Target, a Sel1 repeat family protein from Vibrio astriarenae: MMKLRLLSLFVIAVLCRDVQAESIEATDWFEKGMEARYYLRDEQALENFEKAAKLGHVQAQFEVAKLLLYRELNQGEPHTQSLYWFTAAAEAQHAEAQYELALFYMDEYDNPDAPMLVRKWMAAAASNQHERAQIWIDNNSQIE

Starting binder, a 65-residue minibinder: MTRKEKRDVRFYRRMFGDRARNSPVTMDEVFEMFVESASKSISPADRARVYAEFREELEEFLKKQ

The site is mostly helical. The target's L69, Y70 and L73 form a hydrophobic patch beside K66, with Y38, L40 and D42 on one flank and E96, E100, L103, F104 and D107 on the other. The binder meets it with helix 1, the following loop and part of helix 2.

All structures and binding effects here are model predictions, not experimental findings. Each mutant is compared with the baseline, the best design so far, which stays in place unless improved upon.

Problem: Does R3N/R10F/F16M/R19Y strengthen binding to the target?

Solution: No, predicted binding stays about the same. On helix 1, N3 hydrogen-bonds to target Y109, F10 settles against target Y99, L103 and R132, and M16 still covers target Y70. Y19 trades a salt bridge with target D42 for a hydrogen bond. Gains and losses may cancel.

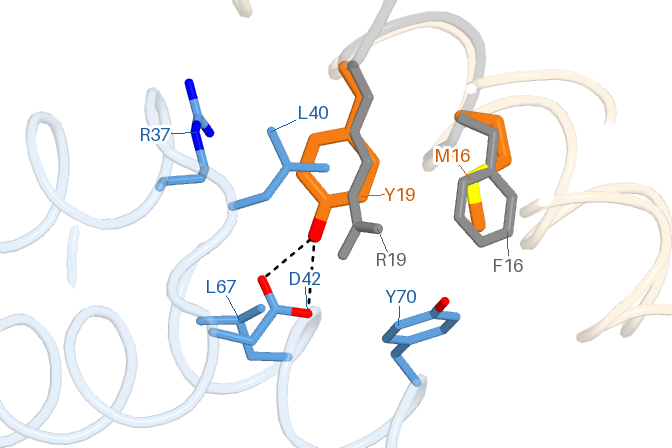
R19Y and F16M near target L40, D42 and Y70, with old side chains gray, new ones orange and target residues blue. Throughout, dashed lines are the polar contacts of just the one model drawn; the text goes by what most predictions agree on, which may be fewer bonds.

Problem: Predict the outcome of K4N/F11H/F16I/R19E on complex formation.

Solution: Complex formation is predicted to be strongly disfavoured, and the binder cannot be reliably placed. The original F11 lies against target K66, L69, Y70 and L73, which probably suit a polar histidine less well. E19 would also bring a negative charge toward target D42.

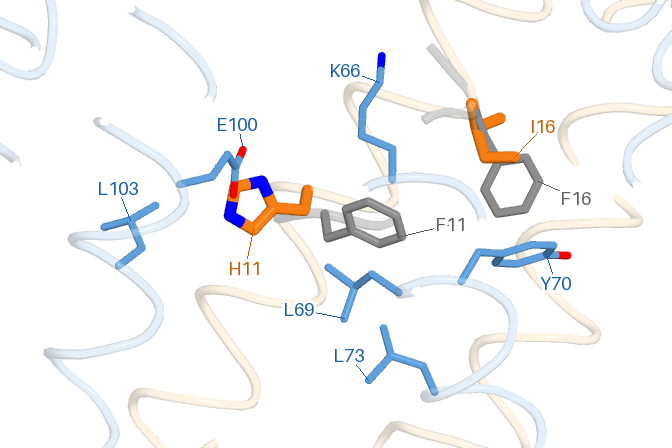
F11H and F16I overlaid on the baseline pose, near target K66, L69, Y70 and L73.

Problem: Does R10I/S37V bring about stronger binding than the baseline's?

Solution: No, predicted binding weakens sharply, with no dependable pose. Valine cannot make the hydrogen bond from S37, on helix 2, to target Y70, while R10 only grazed target Y99 and L103. These contacts hardly explain so large a drop.

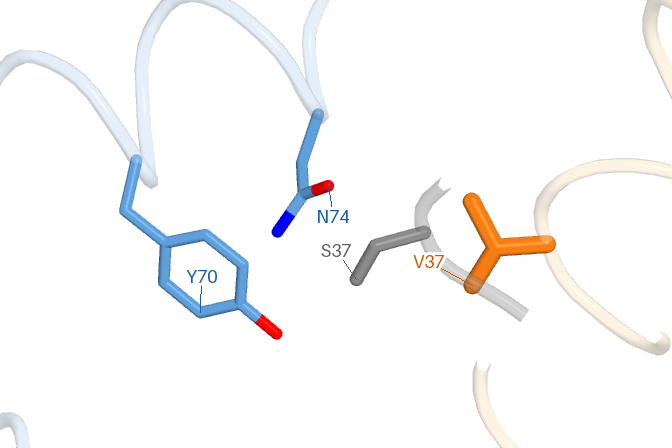
S37V overlaid on the baseline pose, near target Y70 and N74.

Problem: Does R10Q/Y12R/M15E/D18E strengthen binding?

Solution: No, predicted binding gets much weaker and the placement is uncertain. The binder's Y12 and M15 both cover target Y70, and Y12 also reaches target L73. Putting charges against this hydrophobic surface is a plausible cause.

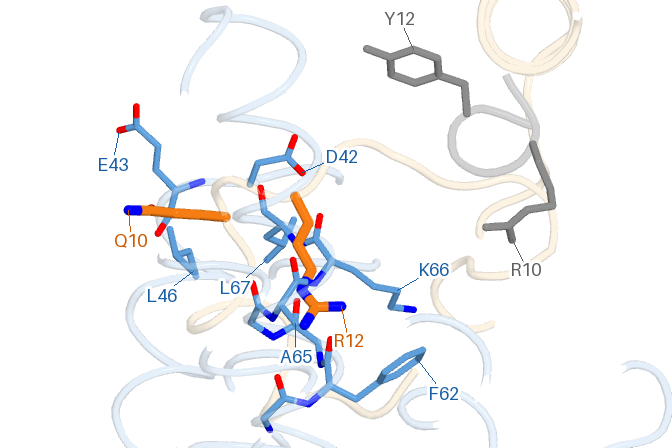
Y12R and R10Q overlaid on the baseline pose, with target residues including D42, E63 and K66.

Problem: Predict the outcome of R7A/D8K/R10Q/S23Q on complex formation.

Solution: The model strongly disfavours the complex and finds no convincing arrangement. Alanine cannot replace R7's salt bridge to target D107, hydrogen bond to target H79 or contact with target F104. The swaps also replace D8, beside target L73, and the loop's S23, bonded to the backbone of target Y38, so the blame may be shared.

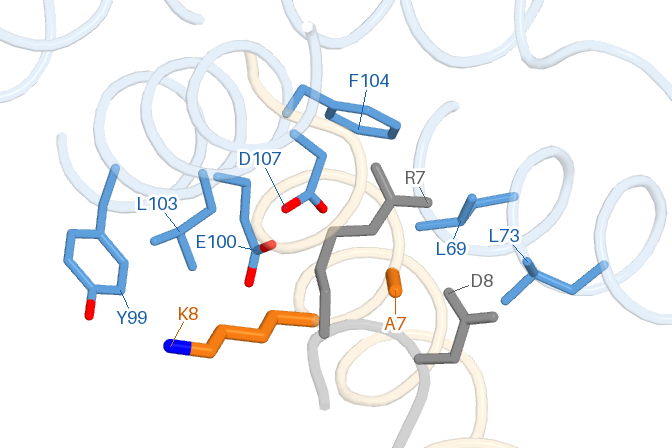
R7A and D8K overlaid on the baseline pose, near target L73, F104 and D107.

Problem: Does R3E/F16Y bind more strongly than the baseline?

Solution: No, it is predicted to bind far more weakly. R3 brushed target M106, D107 and Y109, but E3 makes no lasting contact, perhaps repelled by the aspartate. Y16 gains a hydrogen bond to target Y70 while the binder's S37 loses its own.

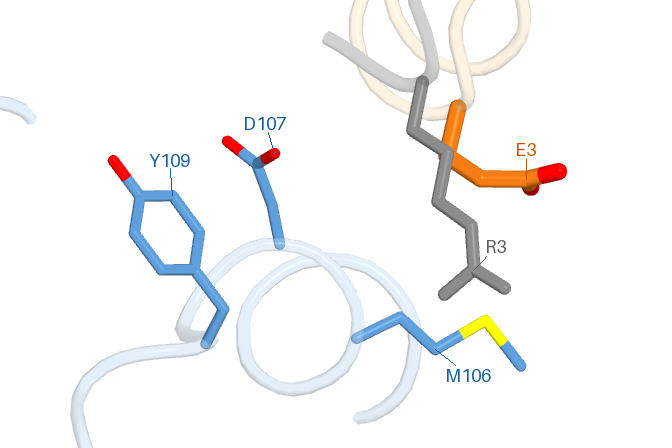
R3E near target M106, D107 and Y109.

Problem: Does K4R/D8F/F11D/N22L strengthen binding?

Solution: No, predicted binding gets much weaker, without a trustworthy pose. The binder's K4 and N22 had only faint contacts, and D8 rested on target L73. F11D is the natural suspect, since it replaces a ring on the hydrophobic patch with a short, charged group.

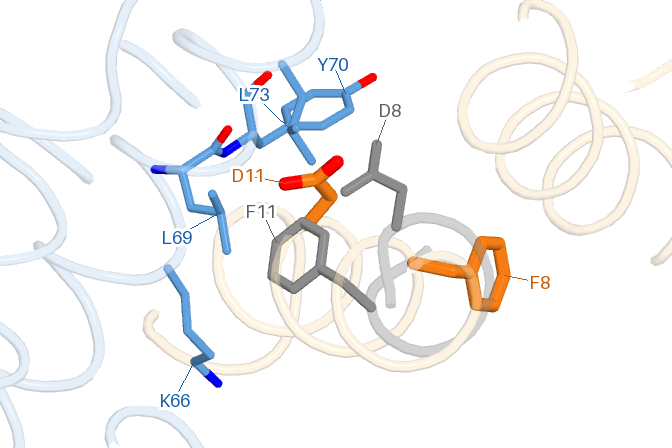
F11D and D8F overlaid on the baseline pose, near target L69, Y70 and L73.

Problem: Predict the outcome of Y12F/D18Y on complex formation.

Solution: Complex formation is predicted to be largely unaffected. F12 keeps the contacts with target Y70 and L73, suggesting that the tyrosine hydroxyl is dispensable. Y18 leans on target R37 and hydrogen-bonds to it, with no evident net benefit.

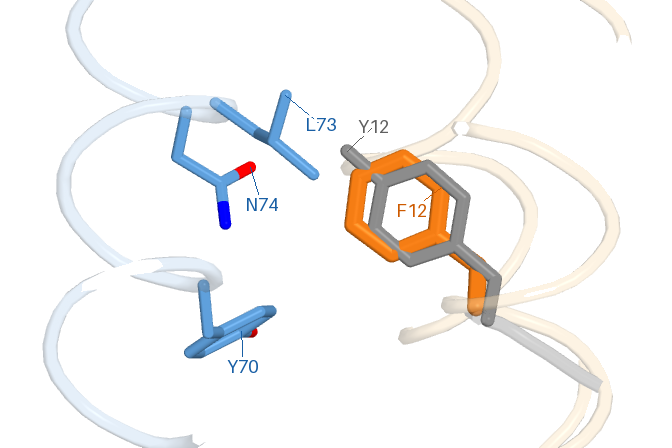
Y12F near target Y70, L73 and N74.

Problem: Does R10Y/Y12F/V25F/K40R bring about stronger binding than the baseline's?

Solution: No, predicted binding weakens. Y10 meets target L103, F12 keeps its contacts and the loop's F25 adds target Y39, while R40 makes no stable contact. However, the binder's unchanged F11 loses target K66, Y70 and L73. Gains at the edges seem not to repay a loss at the centre.

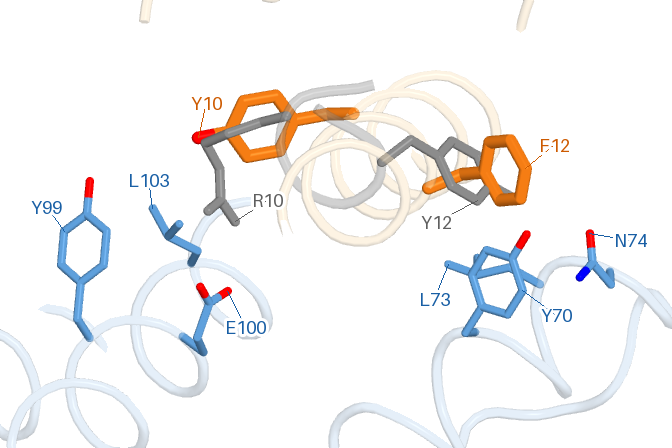
Y12F and R10Y near target Y70, L73, Y99 and L103.

Problem: Does R3K/K4Y/D8W/P24K strengthen binding?

Solution: No, predicted binding gets much weaker and the docking is unresolved. The binder's R3 and K4 only skimmed the target, while D8 touched target L73 and P24 touched target Y38. Tryptophan may crowd position 8, but the contacts do not identify a cause.

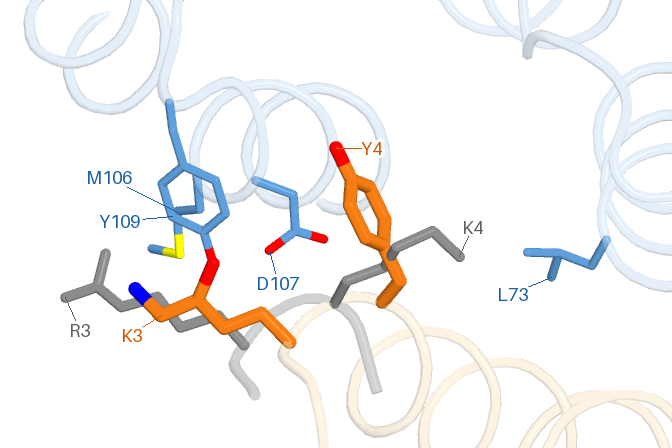
R3K and K4Y near target L73, M106, D107 and Y109.

Problem: Predict the outcome of R7K/F11M/R14A/R19E on complex formation.

Solution: Complex formation is predicted to be heavily disfavoured, with no reliable placement. R14A removes the group that pairs with target E96 and E100, and R19E reverses the charge facing target D42. With the R7 and F11 anchors altered too, several supports probably fail together.

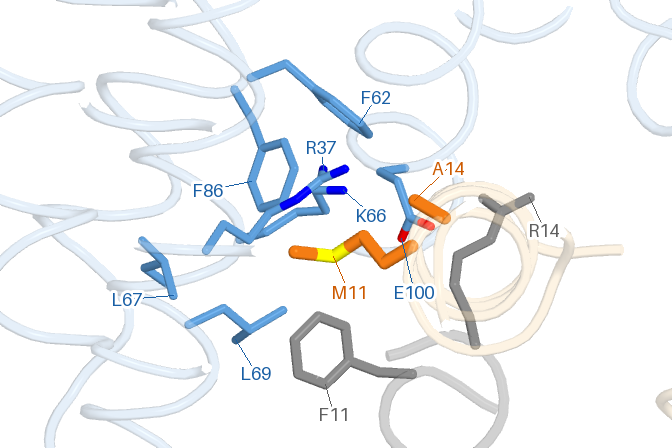
F11M and R14A overlaid on the baseline pose, near target K66, L69 and E100.

Problem: Does R3L/M15L/N22F/P24V bind more strongly than the baseline?

Solution: No, predicted binding falls steeply and the pose is in doubt. The binder's M15 touched target Y70 and P24 touched target Y38, while R3 and N22 were marginal. All the replacements are hydrophobic, and the old contacts offer no clear explanation.

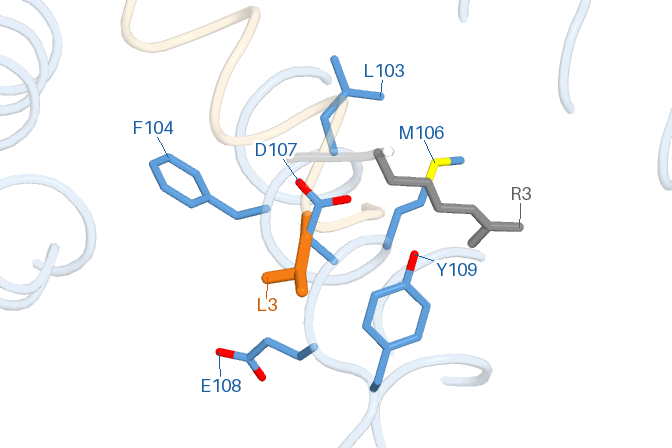
R3L overlaid on the baseline pose, near target M106, D107 and Y109.

Problem: Does M15F/D18E strengthen binding?

Solution: Yes, it strengthens predicted binding, and both swaps enter the baseline. F15 keeps methionine's contact with target Y70 and extends to target L67. D18 scarcely reached target K66, but the longer E18 forms salt bridges with it and target R37, despite the nearby target E63. Either swap could outweigh the loss of the hydrogen bond from the binder's S37 to target Y70.

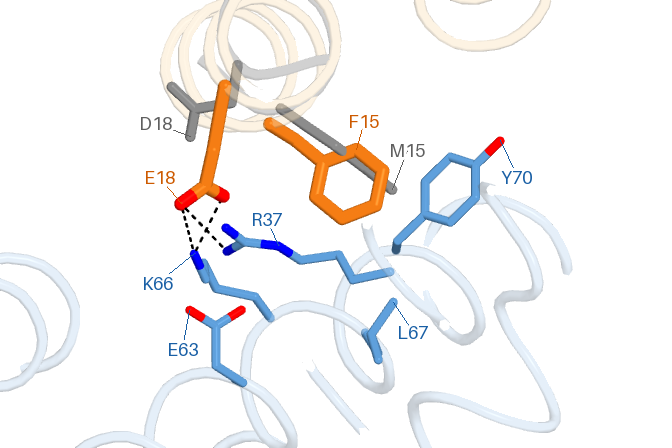
D18E and M15F near target R37, E63, K66, L67 and Y70.

Problem: Predict the outcome of Y12L/P24N/S37V/S41N on complex formation.

Solution: Complex formation is predicted to be favoured, and all four swaps carry forward. L12 keeps target L73 but gives up target Y70. On helix 2, V37 nestles against target Y70, L73 and N74, while N41 and the unchanged K40 hydrogen-bond to the target backbone at L73 and N74, respectively. In the loop, N24 offers a backbone NH that proline lacks and makes a backbone hydrogen bond with target Y38.

S37V fared badly alongside R10I. Here the serine's hydrogen bond is already gone, and the smaller L12 may leave room for valine, though no swap is tested alone.

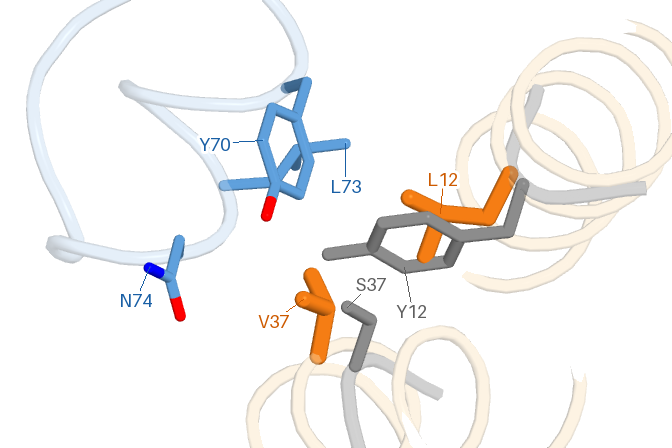
S37V and Y12L near target Y70, L73 and N74.

Problem: Does R7K/D8L/F16L/R19I bring about stronger binding than the baseline's?

Solution: No, predicted binding weakens greatly, leaving no credible pose. I19 cannot form a salt bridge with target D42, and L16 removes a ring from target Y70. K7 keeps the charge but may not match arginine's fit against target L103, F104 and D107.

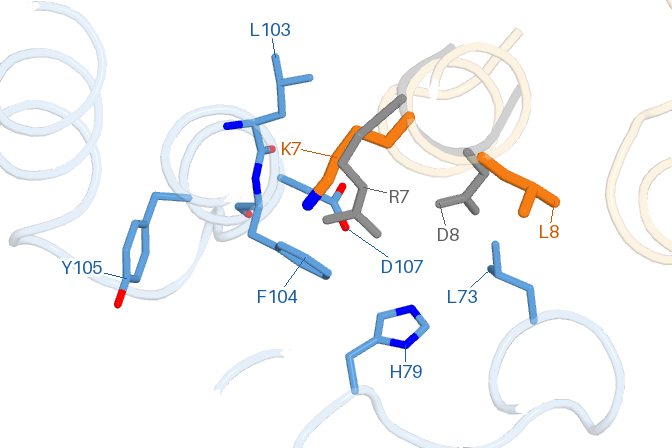
R7K and D8L overlaid on the baseline pose, near target L73, F104 and D107.

Problem: Does R10M/L12W/F16E/R19H strengthen binding?

Solution: No, predicted binding gets far weaker and the binder's position is unclear. E16 would put a charge where a ring covered target Y70, and H19 is a poor salt-bridge partner for target D42. W12 might also crowd target L73.

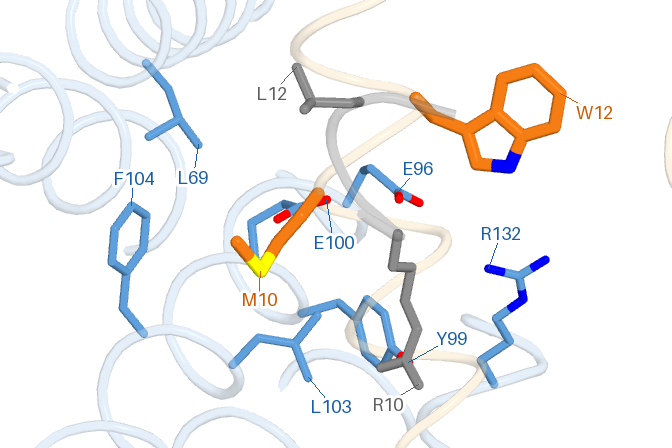
L12W and R10M overlaid on the baseline pose, with target L69, Y99 and L103.

Problem: Predict the outcome of E18D/V25I on complex formation.

Solution: The prediction is essentially unchanged. D18 keeps the salt bridge to target K66, and I25 keeps the contact with target L40. Since aspartate now serves about as well, F15 may have supplied much of the gain from M15F/D18E.

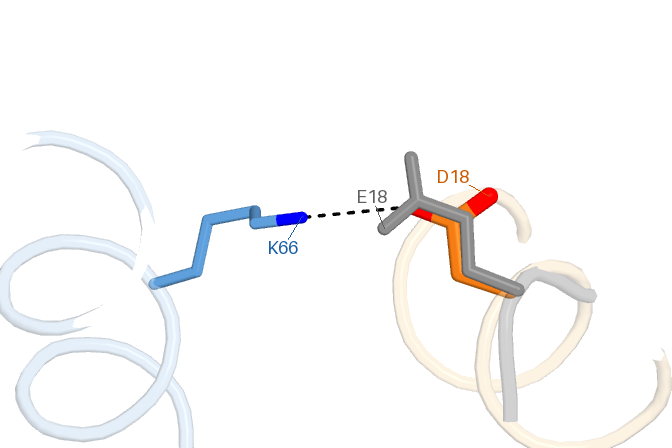
E18D beside target K66.

Problem: Does E18L/N22E/V25F/K40M bind more strongly than the baseline?

Solution: No, predicted binding is much weaker. L18 loses the salt bridge to target K66, and M40 still touches target N74 but loses lysine's hydrogen bonds to it. E22 gains a salt bridge with target R37 and F25 stays on target L40, apparently without compensating.

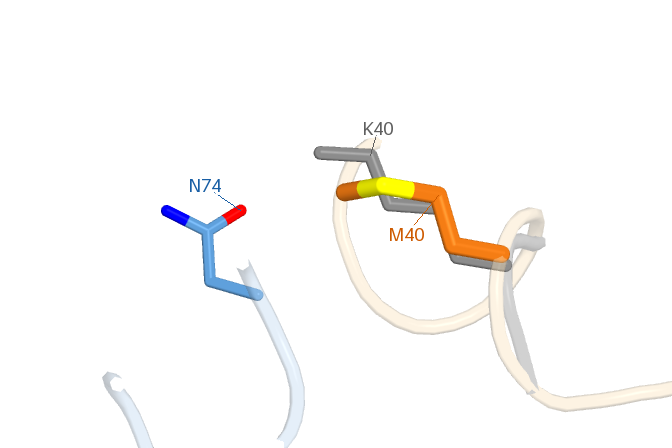
K40M beside target N74.

Problem: Does F11M/E18K strengthen binding?

Solution: No, predicted binding gets much weaker. M11 keeps target L69 and finds target F104, but loses target K66, Y70 and L73. K18 turns the attraction to target K66 into a likely repulsion, and the binder's R7 loses its salt bridge to target D107. Either swap could be responsible.

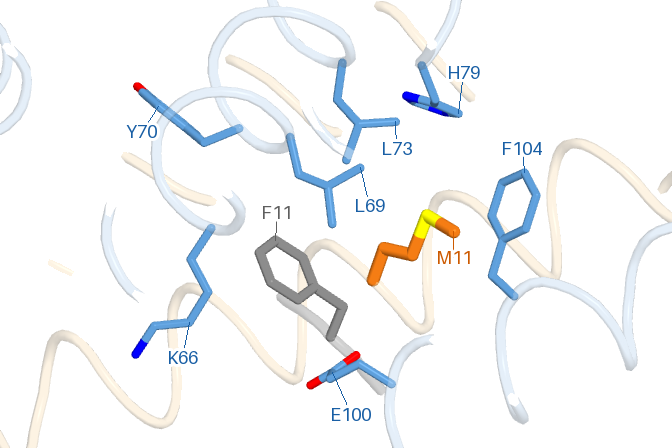
F11M near target K66, L69, Y70, L73 and F104.

The best design carries Y12L/M15F/D18E/P24N/S37V/S41N. It has a confidently modelled interface and is predicted to bind far better than the start.

Final binder: MTRKEKRDVRFLRRFFGERARNSNVTMDEVFEMFVEVASKNISPADRARVYAEFREELEEFLKKQ

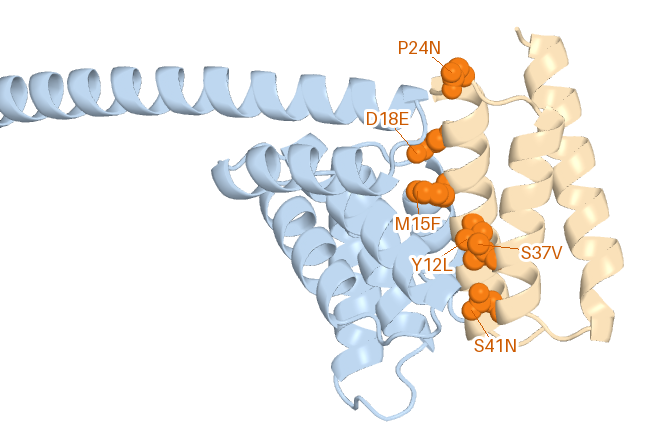
The final complex, with the target pale blue, the binder pale orange and the changed side chains as orange spheres.

The predictions favour a hydrophobic centre over the target's L67, L69, Y70 and L73: phenylalanine at binder positions 11 and 15, supported by F16, L12 and V37. Around it, they favour matched charges, with binder R7 facing target D107, R14 facing target E96 and E100, R19 facing target D42, and an acid at 18 facing target K66. Binder N24, K40 and N41 add hydrogen bonds to the target backbone, and V25 or I25 covers target L40.

The predictions argue against charges in the hydrophobic centre, reversed charges at the rim, and replacing or displacing the binder's F11. Because every mutant combines swaps, these preferences are inferences from groups of changes.